Mutations in an antibody Fv designed against quinol monooxygenase YgiN

The target is the quinol monooxygenase YgiN from Microbacteriaceae, possibly a single domain of it: MKKVLLAQFTVAPSGAEVVRQLVVEYAHAVRAEKGNRLFAPTTRQDDPNSYLIFEEYENDEAFAVHLSTAHCAAFNAAIAPWIHGGATTLIELVDIESVGGANDSRTLV

The starting Fv, with its heavy (H:) and light (L:) chains each numbered sequentially: VH: EVKLVESGGGLVQPGGSLSLSCAASGFYFNVWTMTWVRQPPGKALEWLALIRNEEAGGTTEYSASVKGRFTISRDNSQSILYLQMNALRAEDSATYYCTRNYFAFNAMIYWGQGTTLTVSS VL: DIQMTQSPASLSVSVGETVTITCRATKNVDDDDAWYQQKQGRSPQLLVYAADYLDDGVPSRFSGSGSGTQFSLRINSLQSEDFGNYYCQHSDDNSITFGGGTKLEIK

Structure prediction before any mutation:
Amino acid sequence: MKKVLLAQFTVAPSGAEVVRQLVVEYAHAVRAEKGNRLFAPTTRQDDPNSYLIFEEYENDEAFAVHLSTAHCAAFNAAIAPWIHGGATTLIELVDIESVGGANDSRTLV
Amino acid sequence: EVKLVESGGGLVQPGGSLSLSCAASGFYFNVWTMTWVRQPPGKALEWLALIRNEEAGGTTEYSASVKGRFTISRDNSQSILYLQMNALRAEDSATYYCTRNYFAFNAMIYWGQGTTLTVSS
Amino acid sequence: DIQMTQSPASLSVSVGETVTITCRATKNVDDDDAWYQQKQGRSPQLLVYAADYLDDGVPSRFSGSGSGTQFSLRINSLQSEDFGNYYCQHSDDNSITFGGGTKLEIK
Repeated sequence: MKKVLLAQFTVAPSGAEVVRQLVVEYAHAVRAEKGNRLFAPTTRQDDPNSYLIFEEYENDEAFAVHLSTAHCAAFNAAIAPWIHGGATTLIELVDIESVGGANDSRTLV
Repeated sequence: EVKLVESGGGLVQPGGSLSLSCAASGFYFNVWTMTWVRQPPGKALEWLALIRNEEAGGTTEYSASVKGRFTISRDNSQSILYLQMNALRAEDSATYYCTRNYFAFNAMIYWGQGTTLTVSS
Repeated sequence: DIQMTQSPASLSVSVGETVTITCRATKNVDDDDAWYQQKQGRSPQLLVYAADYLDDGVPSRFSGSGSGTQFSLRINSLQSEDFGNYYCQHSDDNSITFGGGTKLEIK
């Protein structure tokens, strides 16, 4: 089953440009992972410092590999000084067309 | 816009010393690995040295051809990359490029225009 | 240090042809391979990173492939602006090595 998530964080105004540059190049590193299916960084139209990153991975194992990469660790360390709380929030998502007798009871957004 | 501007090249006698600098702008210098590459006239590119960002401890790596003679350094407050070159030889004659590595790769996405060093007696 | 063999050293081909340039390392390495184009009198420009990913703005007629000790750059339907020099790059954790280059000339 594919792994689907939304990563969220808010950037202090002083970090707006540095975080934007990091996210753009980090996206290319994530997309180069064999198990990544989608990595789509966006910001709110009404708040360009509020990031929403839509992510899909082939399965849970592919996401675990993503979390173990050096570029994931480096990115999170690099942005931490400029984001509220020092860390991203991950929201796990369930595909609404993935229904049947054995529904997956994952965390809702 | 990302810009890298090398300076300090010139004519030097064998055994001499020279310091190159690279002024960086258009990105937050402190979080990126920076690299020096050279190209002798009509020859291939040659990697010389890299210096990692502050979060990675500012560690350095050198090619065997220059280790012990060249020193890479950076001034994060001024966004300047340096290459100190000692014990220069004729084979060090080249155009020297300042580069910034792609995030998470050793691929070099941004290049300066180069500065030329000629070592001759 | 890793030794690199880039072949061919030169090619003379016509617009519209397809070419392949190959690099071979003396050791197995990570998938941290890159390709560069350099026009006469200009700085190199990145084409491919991570073996098979195109940098932004690079035409889709370019493609990279390979892993382990061998990787290639393929250029489909050559255009007049594609002539110039091409360099591969291979790296491990602590060192970076360029290939010897390939001069791509119009026939």

All structures here are computer models, and every effect on binding is predicted from them, not measured.

The first mutant, H:Y102N, is predicted to be severely damaging. In the starting design this CDR-H3 tyrosine rests against the target's H28 (target residues carry no prefix). With asparagine, the Fv cannot be placed reliably on the target, so there are no new contacts to compare. Losing the ring's contact with the histidine may contribute, but that is only an inference. The starting sequence remains the working design.

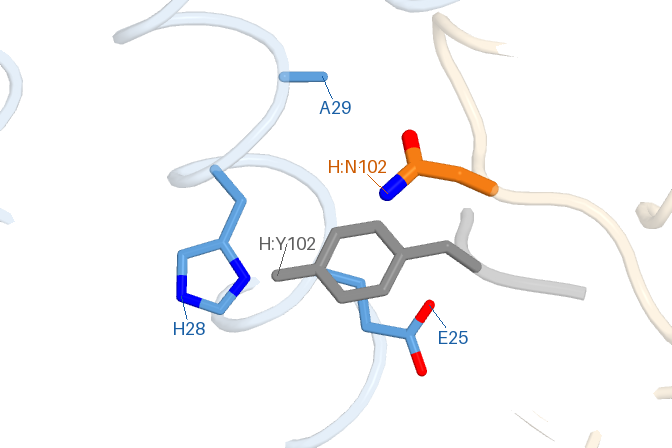
H:Y102N near target E25, H28 and A29, with the old side chain in gray, the new one in orange and the target's residues in blue. The close-ups each come from a single predicted structure, whose polar contacts are dashed; the text goes by what most predictions agree on, which may be fewer bonds.

H:A104G/H:F105L, further along CDR-H3, is predicted to be advantageous. H:A104 lies against H71, whereas the glycine only grazes H71 and A29. H:F105 contacts A29, and the leucine keeps that contact while also reaching H28. Elsewhere, H:W32 gains a hydrogen bond to E25 and H:F103 loses contact with Y26. A branched aliphatic side chain beside a more flexible backbone may fit this helical surface better, though neither mutation can be credited separately. Both enter the working design.

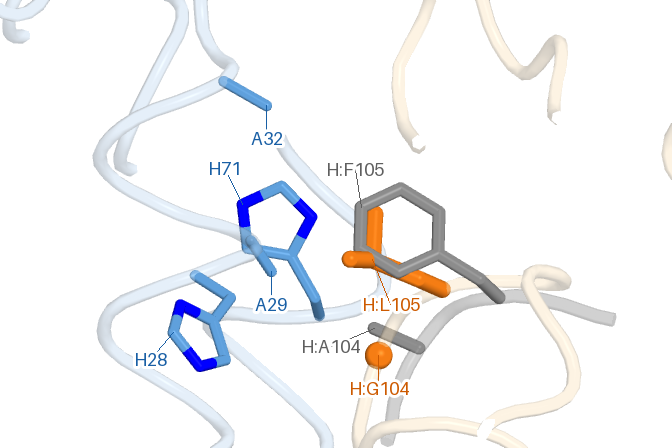
H:A104G and H:F105L with target H28, A29, A32 and H71.

The CDR-H2 mutation H:E55L is predicted to be tolerated. Glutamate and leucine both lie against A77, and in the mutant H:V31 picks up a contact with A78. Leucine would seem the more natural neighbor for an alanine, but the exchange brings no clear benefit here and is not kept.

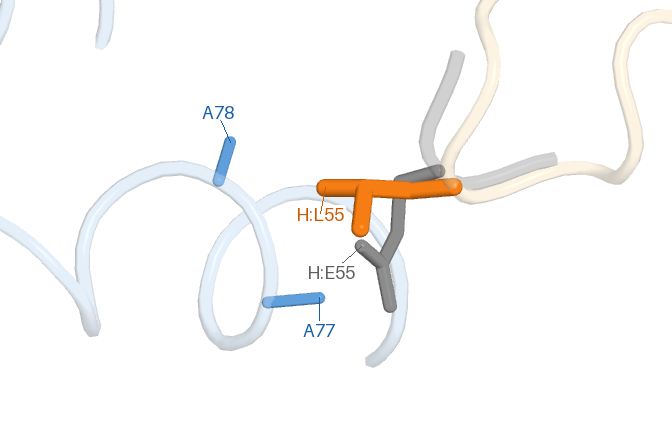
H:E55L beside target A77 and A78.

For H:F27H/H:L105T, the prediction is severe damage. In the working design, H:F27 of CDR-H1 only brushes Q21, while H:L105 covers H28 and A29. The mutant yields no dependable model of the complex. Both mutations replace a hydrophobic side chain with a smaller, more polar one, and either could be responsible. Both are discarded.

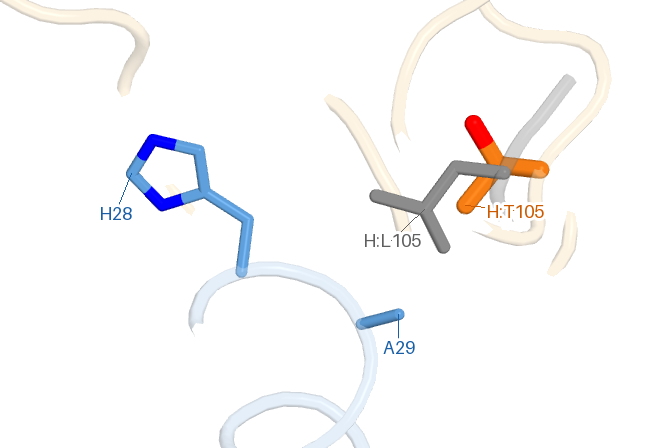
H:L105T with target H28 and A29, the mutant superimposed on the working design's pose.

Pairing the same threonine with a different CDR-H1 residue, in H:F27L/H:L105T, is predicted to be damaging, though less so. H:L27 makes no consistent contact with the target, and H:T105 holds neither H28 nor A29. The hydrogen bond from H:W32 to E25 disappears, while H:F103 regains Y26. Threonine is probably too short to stand in for leucine, but both threonine mutants also remove H:F27, which could matter to the shape of its loop. The working design is unchanged.

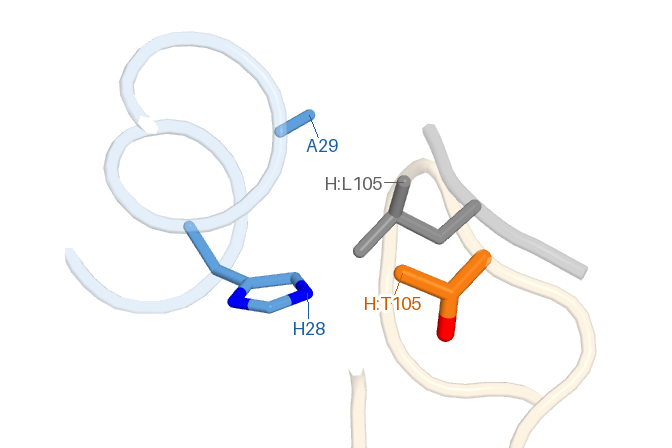
H:L105T, from the H:F27L/H:L105T mutant, beside target H28 and A29.

In CDR-L2, L:Y53F is predicted to be advantageous. The tyrosine lies across R31 and A32 and hydrogen bonds to the backbone of R31. Phenylalanine keeps the packing but cannot make that bond, and H:W32 also loses contact with Q21. The lost contacts do not explain the gain. One possibility is that the hydroxyl costs more to strip of water than its bond returns, so a plain ring better suits the alanine and the aliphatic stem of the arginine. L:F53 is carried forward.

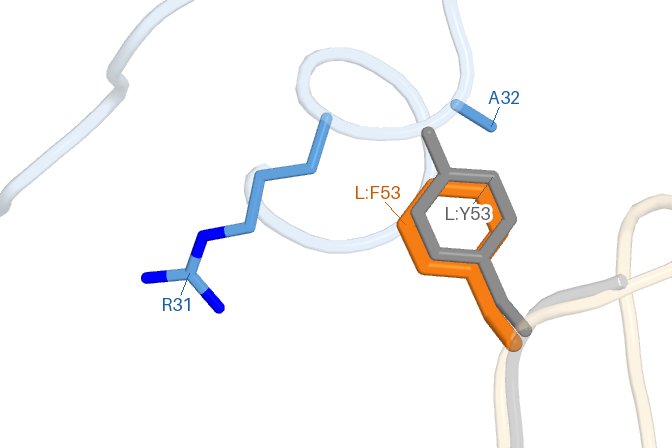
L:Y53F against target R31 and A32.

H:E55S/L:F53E is predicted to be damaging. The serine gives up the contact with A77, and the glutamate only skims R31 and A32, forming no salt bridge with the arginine. A hydrogen bond from H:Y102 to H28 and a salt bridge from L:D31 to K34 are also lost, although H:W32 recovers Q21. Reduced packing at both positions is a plausible cause, with the share of each unknown. Neither mutation is retained.

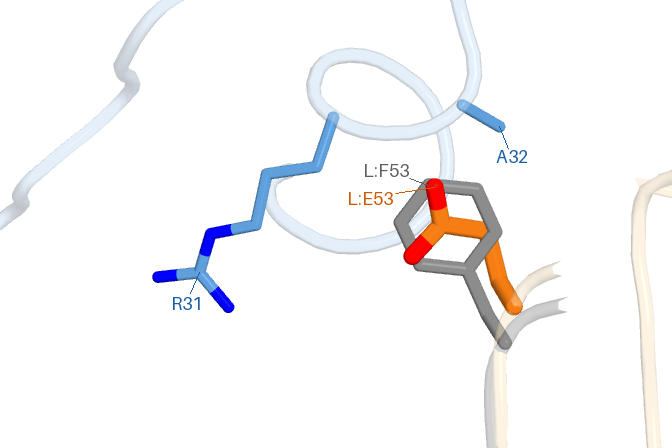
L:F53E with target R31 and A32.

Severe damage is predicted for H:W32N. This CDR-H1 tryptophan packs against L22 and E25 and hydrogen bonds to the glutamate, while asparagine scarcely reaches E25 and leaves L22 altogether. H:L105 also loses H28 and the L:D31 salt bridge to K34 breaks, although H:F103 gains Y26. A short amide apparently cannot replace the broad surface of the ring, so the working design keeps its tryptophan.

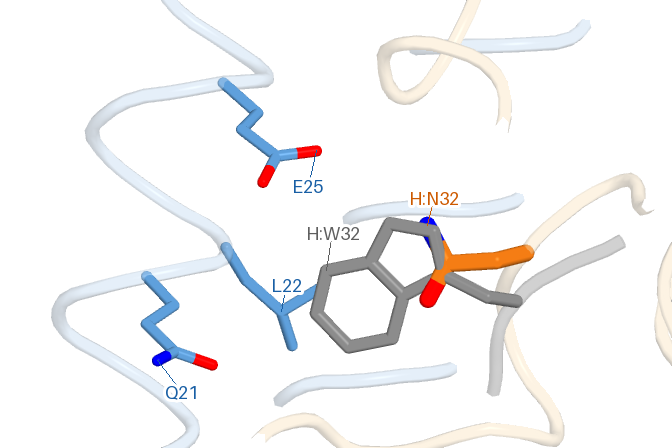
H:W32N near target Q21, L22 and E25.

H:W32Y, at the same position, is predicted to be advantageous. Tyrosine preserves the packing on L22 and E25, though in this model it lacks the tryptophan's hydrogen bond, and H:F103 gains contact with Y26. Read alongside the asparagine mutant, this suggests that aromatic coverage matters more than the hydrogen bond, and that the smaller ring may fit more comfortably. The Y26 contact is unlikely to be the explanation, since it also appears in damaging mutants. H:Y32 joins the working design.

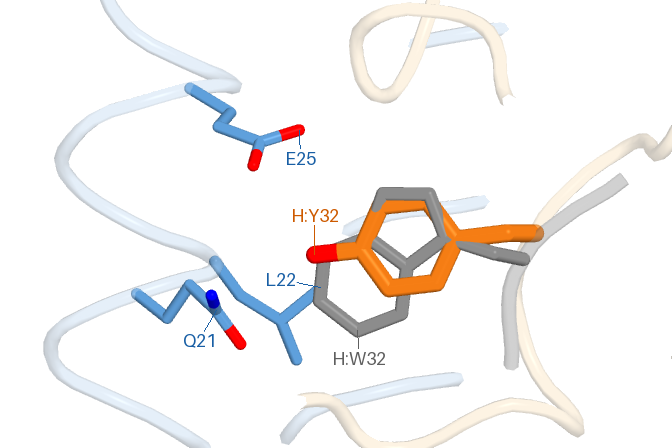
H:W32Y near target Q21, L22 and E25.

The mutant H:L105Y is predicted to be severely damaging. Where leucine spans H28 and A29, tyrosine packs only on A29 and hydrogen bonds to its backbone. Nearby, H:F103 trades its contact with A78 for one with H71. The bulkier side chain seems to disturb how CDR-H3 sits, and the new hydrogen bond does not compensate. Like the starting phenylalanine, this ring misses H28. Leucine stays.

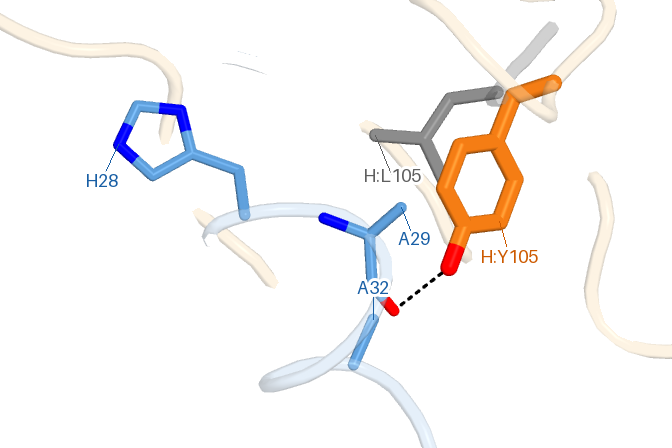
H:L105Y with target H28, A29 and A32.

H:E55L/L:D33V is predicted to be advantageous. Leucine again takes over the glutamate's contact with A77, while position L:33, in CDR-L1, has no consistent contact with the target as either aspartate or valine. H:Y32 now hydrogen bonds to E25, and H:F103 lets go of Y26. Because H:E55L alone was neutral, an indirect effect of the valine on loop shape or charge is plausible. That test used an earlier background, however, so the credit cannot be assigned. Both mutations are carried forward.

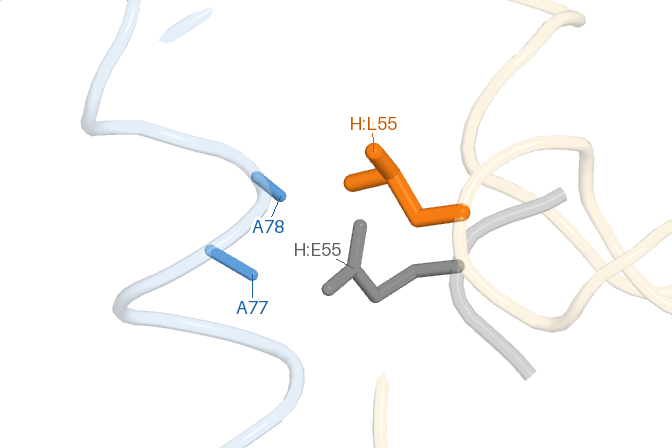
H:E55L, from the H:E55L/L:D33V mutant, beside target A77 and A78.

Within CDR-H3, H:Y102S/H:I109L is predicted to be tolerated. The tyrosine packs on E25 and H28, which serine only grazes. Leucine at H:109 reaches E25 where isoleucine made no lasting contact, and H:F103 also gains packing on E25, while H:Y32 loses both its packing and its hydrogen bond there. The ring at H:102 is therefore dispensable in this setting, so its loss is at best a partial explanation for H:Y102N. The background and the replacement both differ, and the contacts do not settle which matters. The pair is not adopted.

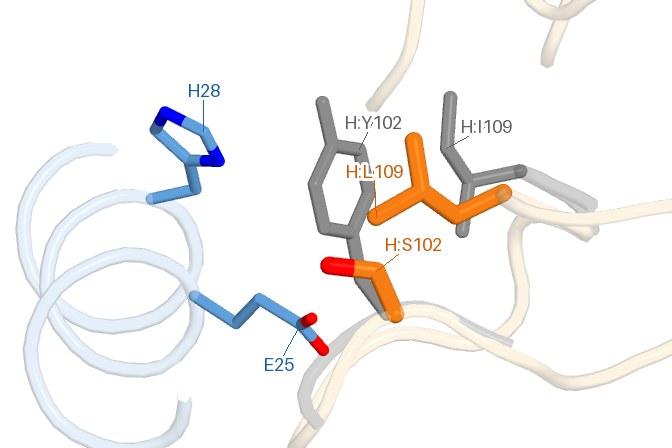
H:Y102S and H:I109L with target E25 and H28.

On its own, H:I109L is also predicted to be tolerated. The leucine now makes only a glancing contact with E25. H:F103 again packs on that glutamate, and H:Y32 again loses its hydrogen bond to it, so the contacts seem to be redistributed without net gain. This also suggests that leucine was not masking a large penalty from H:Y102S. The working design keeps isoleucine.

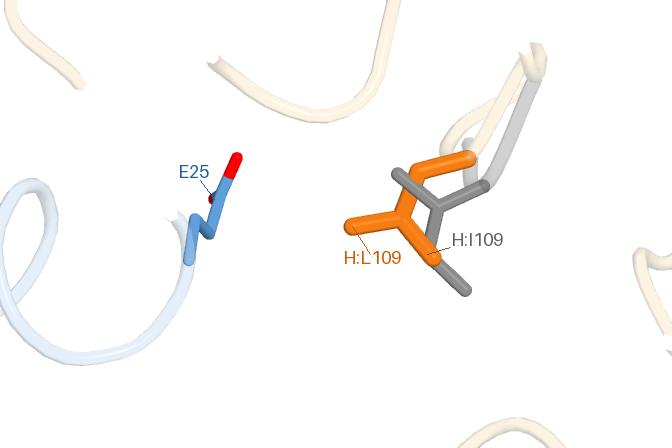
H:I109L near target E25.

H:F103L is predicted to be severely damaging. This CDR-H3 phenylalanine sits among L22, A74, F75 and A78, and forms a backbone hydrogen bond with E25. Leucine retains L22, A74 and A78 but loses F75 and the hydrogen bond, and the Fv shifts on the target. The backbone bond to Q21 passes from H:G26 to H:Y28, which leaves W82. H:V31 moves from A78 to V18, and H:L55 gains P81. The phenyl ring appears to anchor the pose by filling a hydrophobic site that leucine cannot, and it is retained.

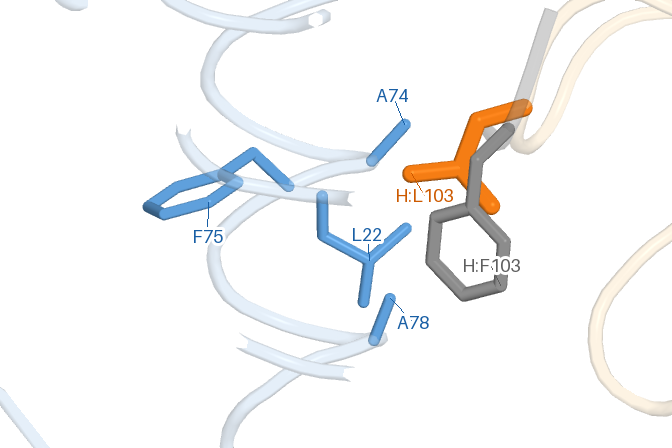
H:F103L with target L22, A74, F75 and A78, the working design superimposed on the mutant's pose.

The CDR-L3 mutation L:N94S is predicted to be tolerated. Neither asparagine nor serine engages the target consistently, so little change is expected from swapping these small polar residues. The mutation is not kept.

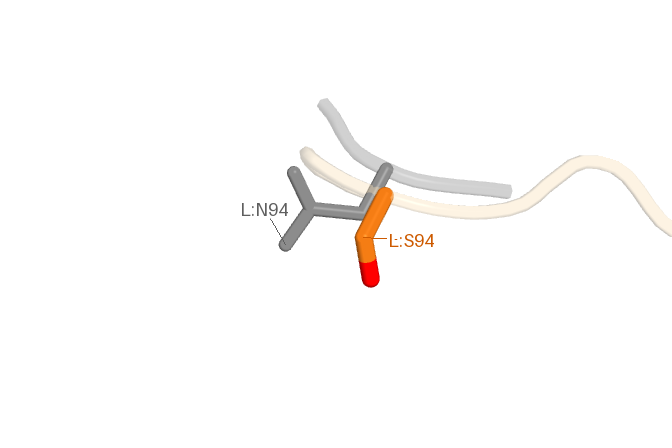
L:N94S, with no target residue close enough to be drawn.

H:I109L/L:D32E is likewise predicted to be tolerated. The leucine again brushes E25, which gains H:F103 packing but loses both the packing and the hydrogen bond of H:Y32. In CDR-L1, glutamate preserves the aspartate's charge and, like it, has no regular contact with the target. The working design stays as it is.

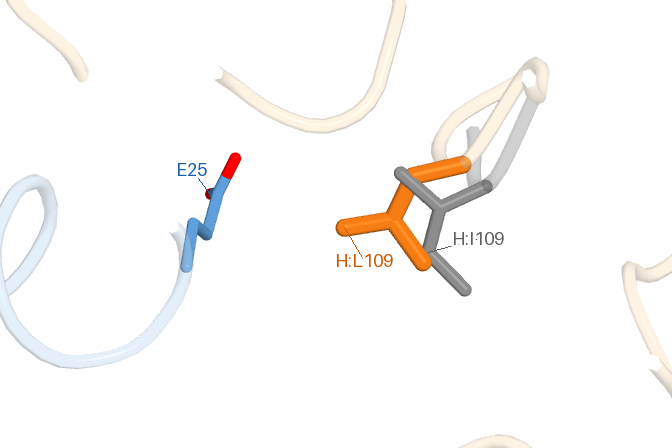
H:I109L, from the H:I109L/L:D32E mutant, near target E25.

The best design overall carries H:W32Y/H:E55L/H:A104G/H:F105L/L:D33V/L:Y53F. It is predicted to bind far better than the starting Fv, and its interface is modelled with confidence.

Its sequence is: VH: EVKLVESGGGLVQPGGSLSLSCAASGFYFNVYTMTWVRQPPGKALEWLALIRNELAGGTTEYSASVKGRFTISRDNSQSILYLQMNALRAEDSATYYCTRNYFGLNAMIYWGQGTTLTVSS VL: DIQMTQSPASLSVSVGETVTITCRATKNVDDDVAWYQQKQGRSPQLLVYAADFLDDGVPSRFSGSGSGTQFSLRINSLQSEDFGNYYCQHSDDNSITFGGGTKLEIK

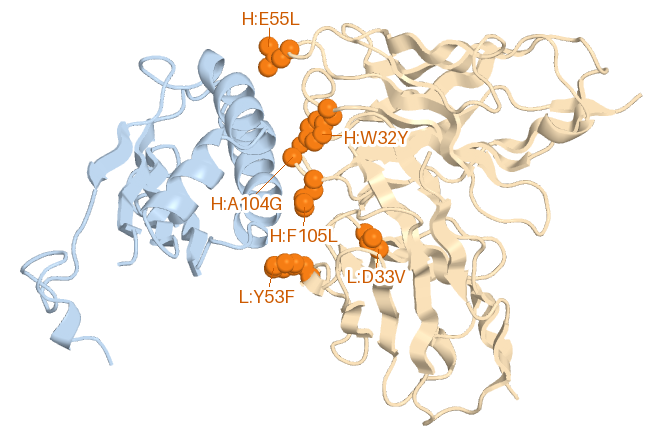
The final complex, with the target in pale blue, the Fv in pale orange and the side chains that differ from the start as orange spheres.

On this helical face of YgiN, the predictions favor well-fitted hydrophobic packing around a few polar contacts. They favor phenylalanine at H:103 among L22, A74, F75 and A78, and an aromatic residue at H:32 over L22 and E25, with tyrosine ahead of tryptophan. Leucine is the preferred residue tested at H:105, spanning H28 and A29 next to glycine at H:104, and phenylalanine is preferred at L:53 over R31 and A32. H:L55 against A77 and L:V33 are supported only as a pair. The final model also relies on contacts never probed by mutation: H:R100 forms a salt bridge with E25, the H:G26 backbone bonds to Q21, H:Y28 packs on V18 and W82, H:V31 lies against L22 and A78, and L:Y49 and L:D56 meet H28.

The predictions argue against leucine at H:103, asparagine at H:32 or H:102, and tyrosine at H:105. Threonine at H:105, replacement of H:F27, serine at H:55 and glutamate at L:53 are also suspect, though each was tested only in combination. Conservative changes at H:109, L:32 and L:94 offer little. A hydrogen bond is a poor guide by itself, since the models accept losing one where a ring stays well packed and do not reward gaining one at the expense of fit.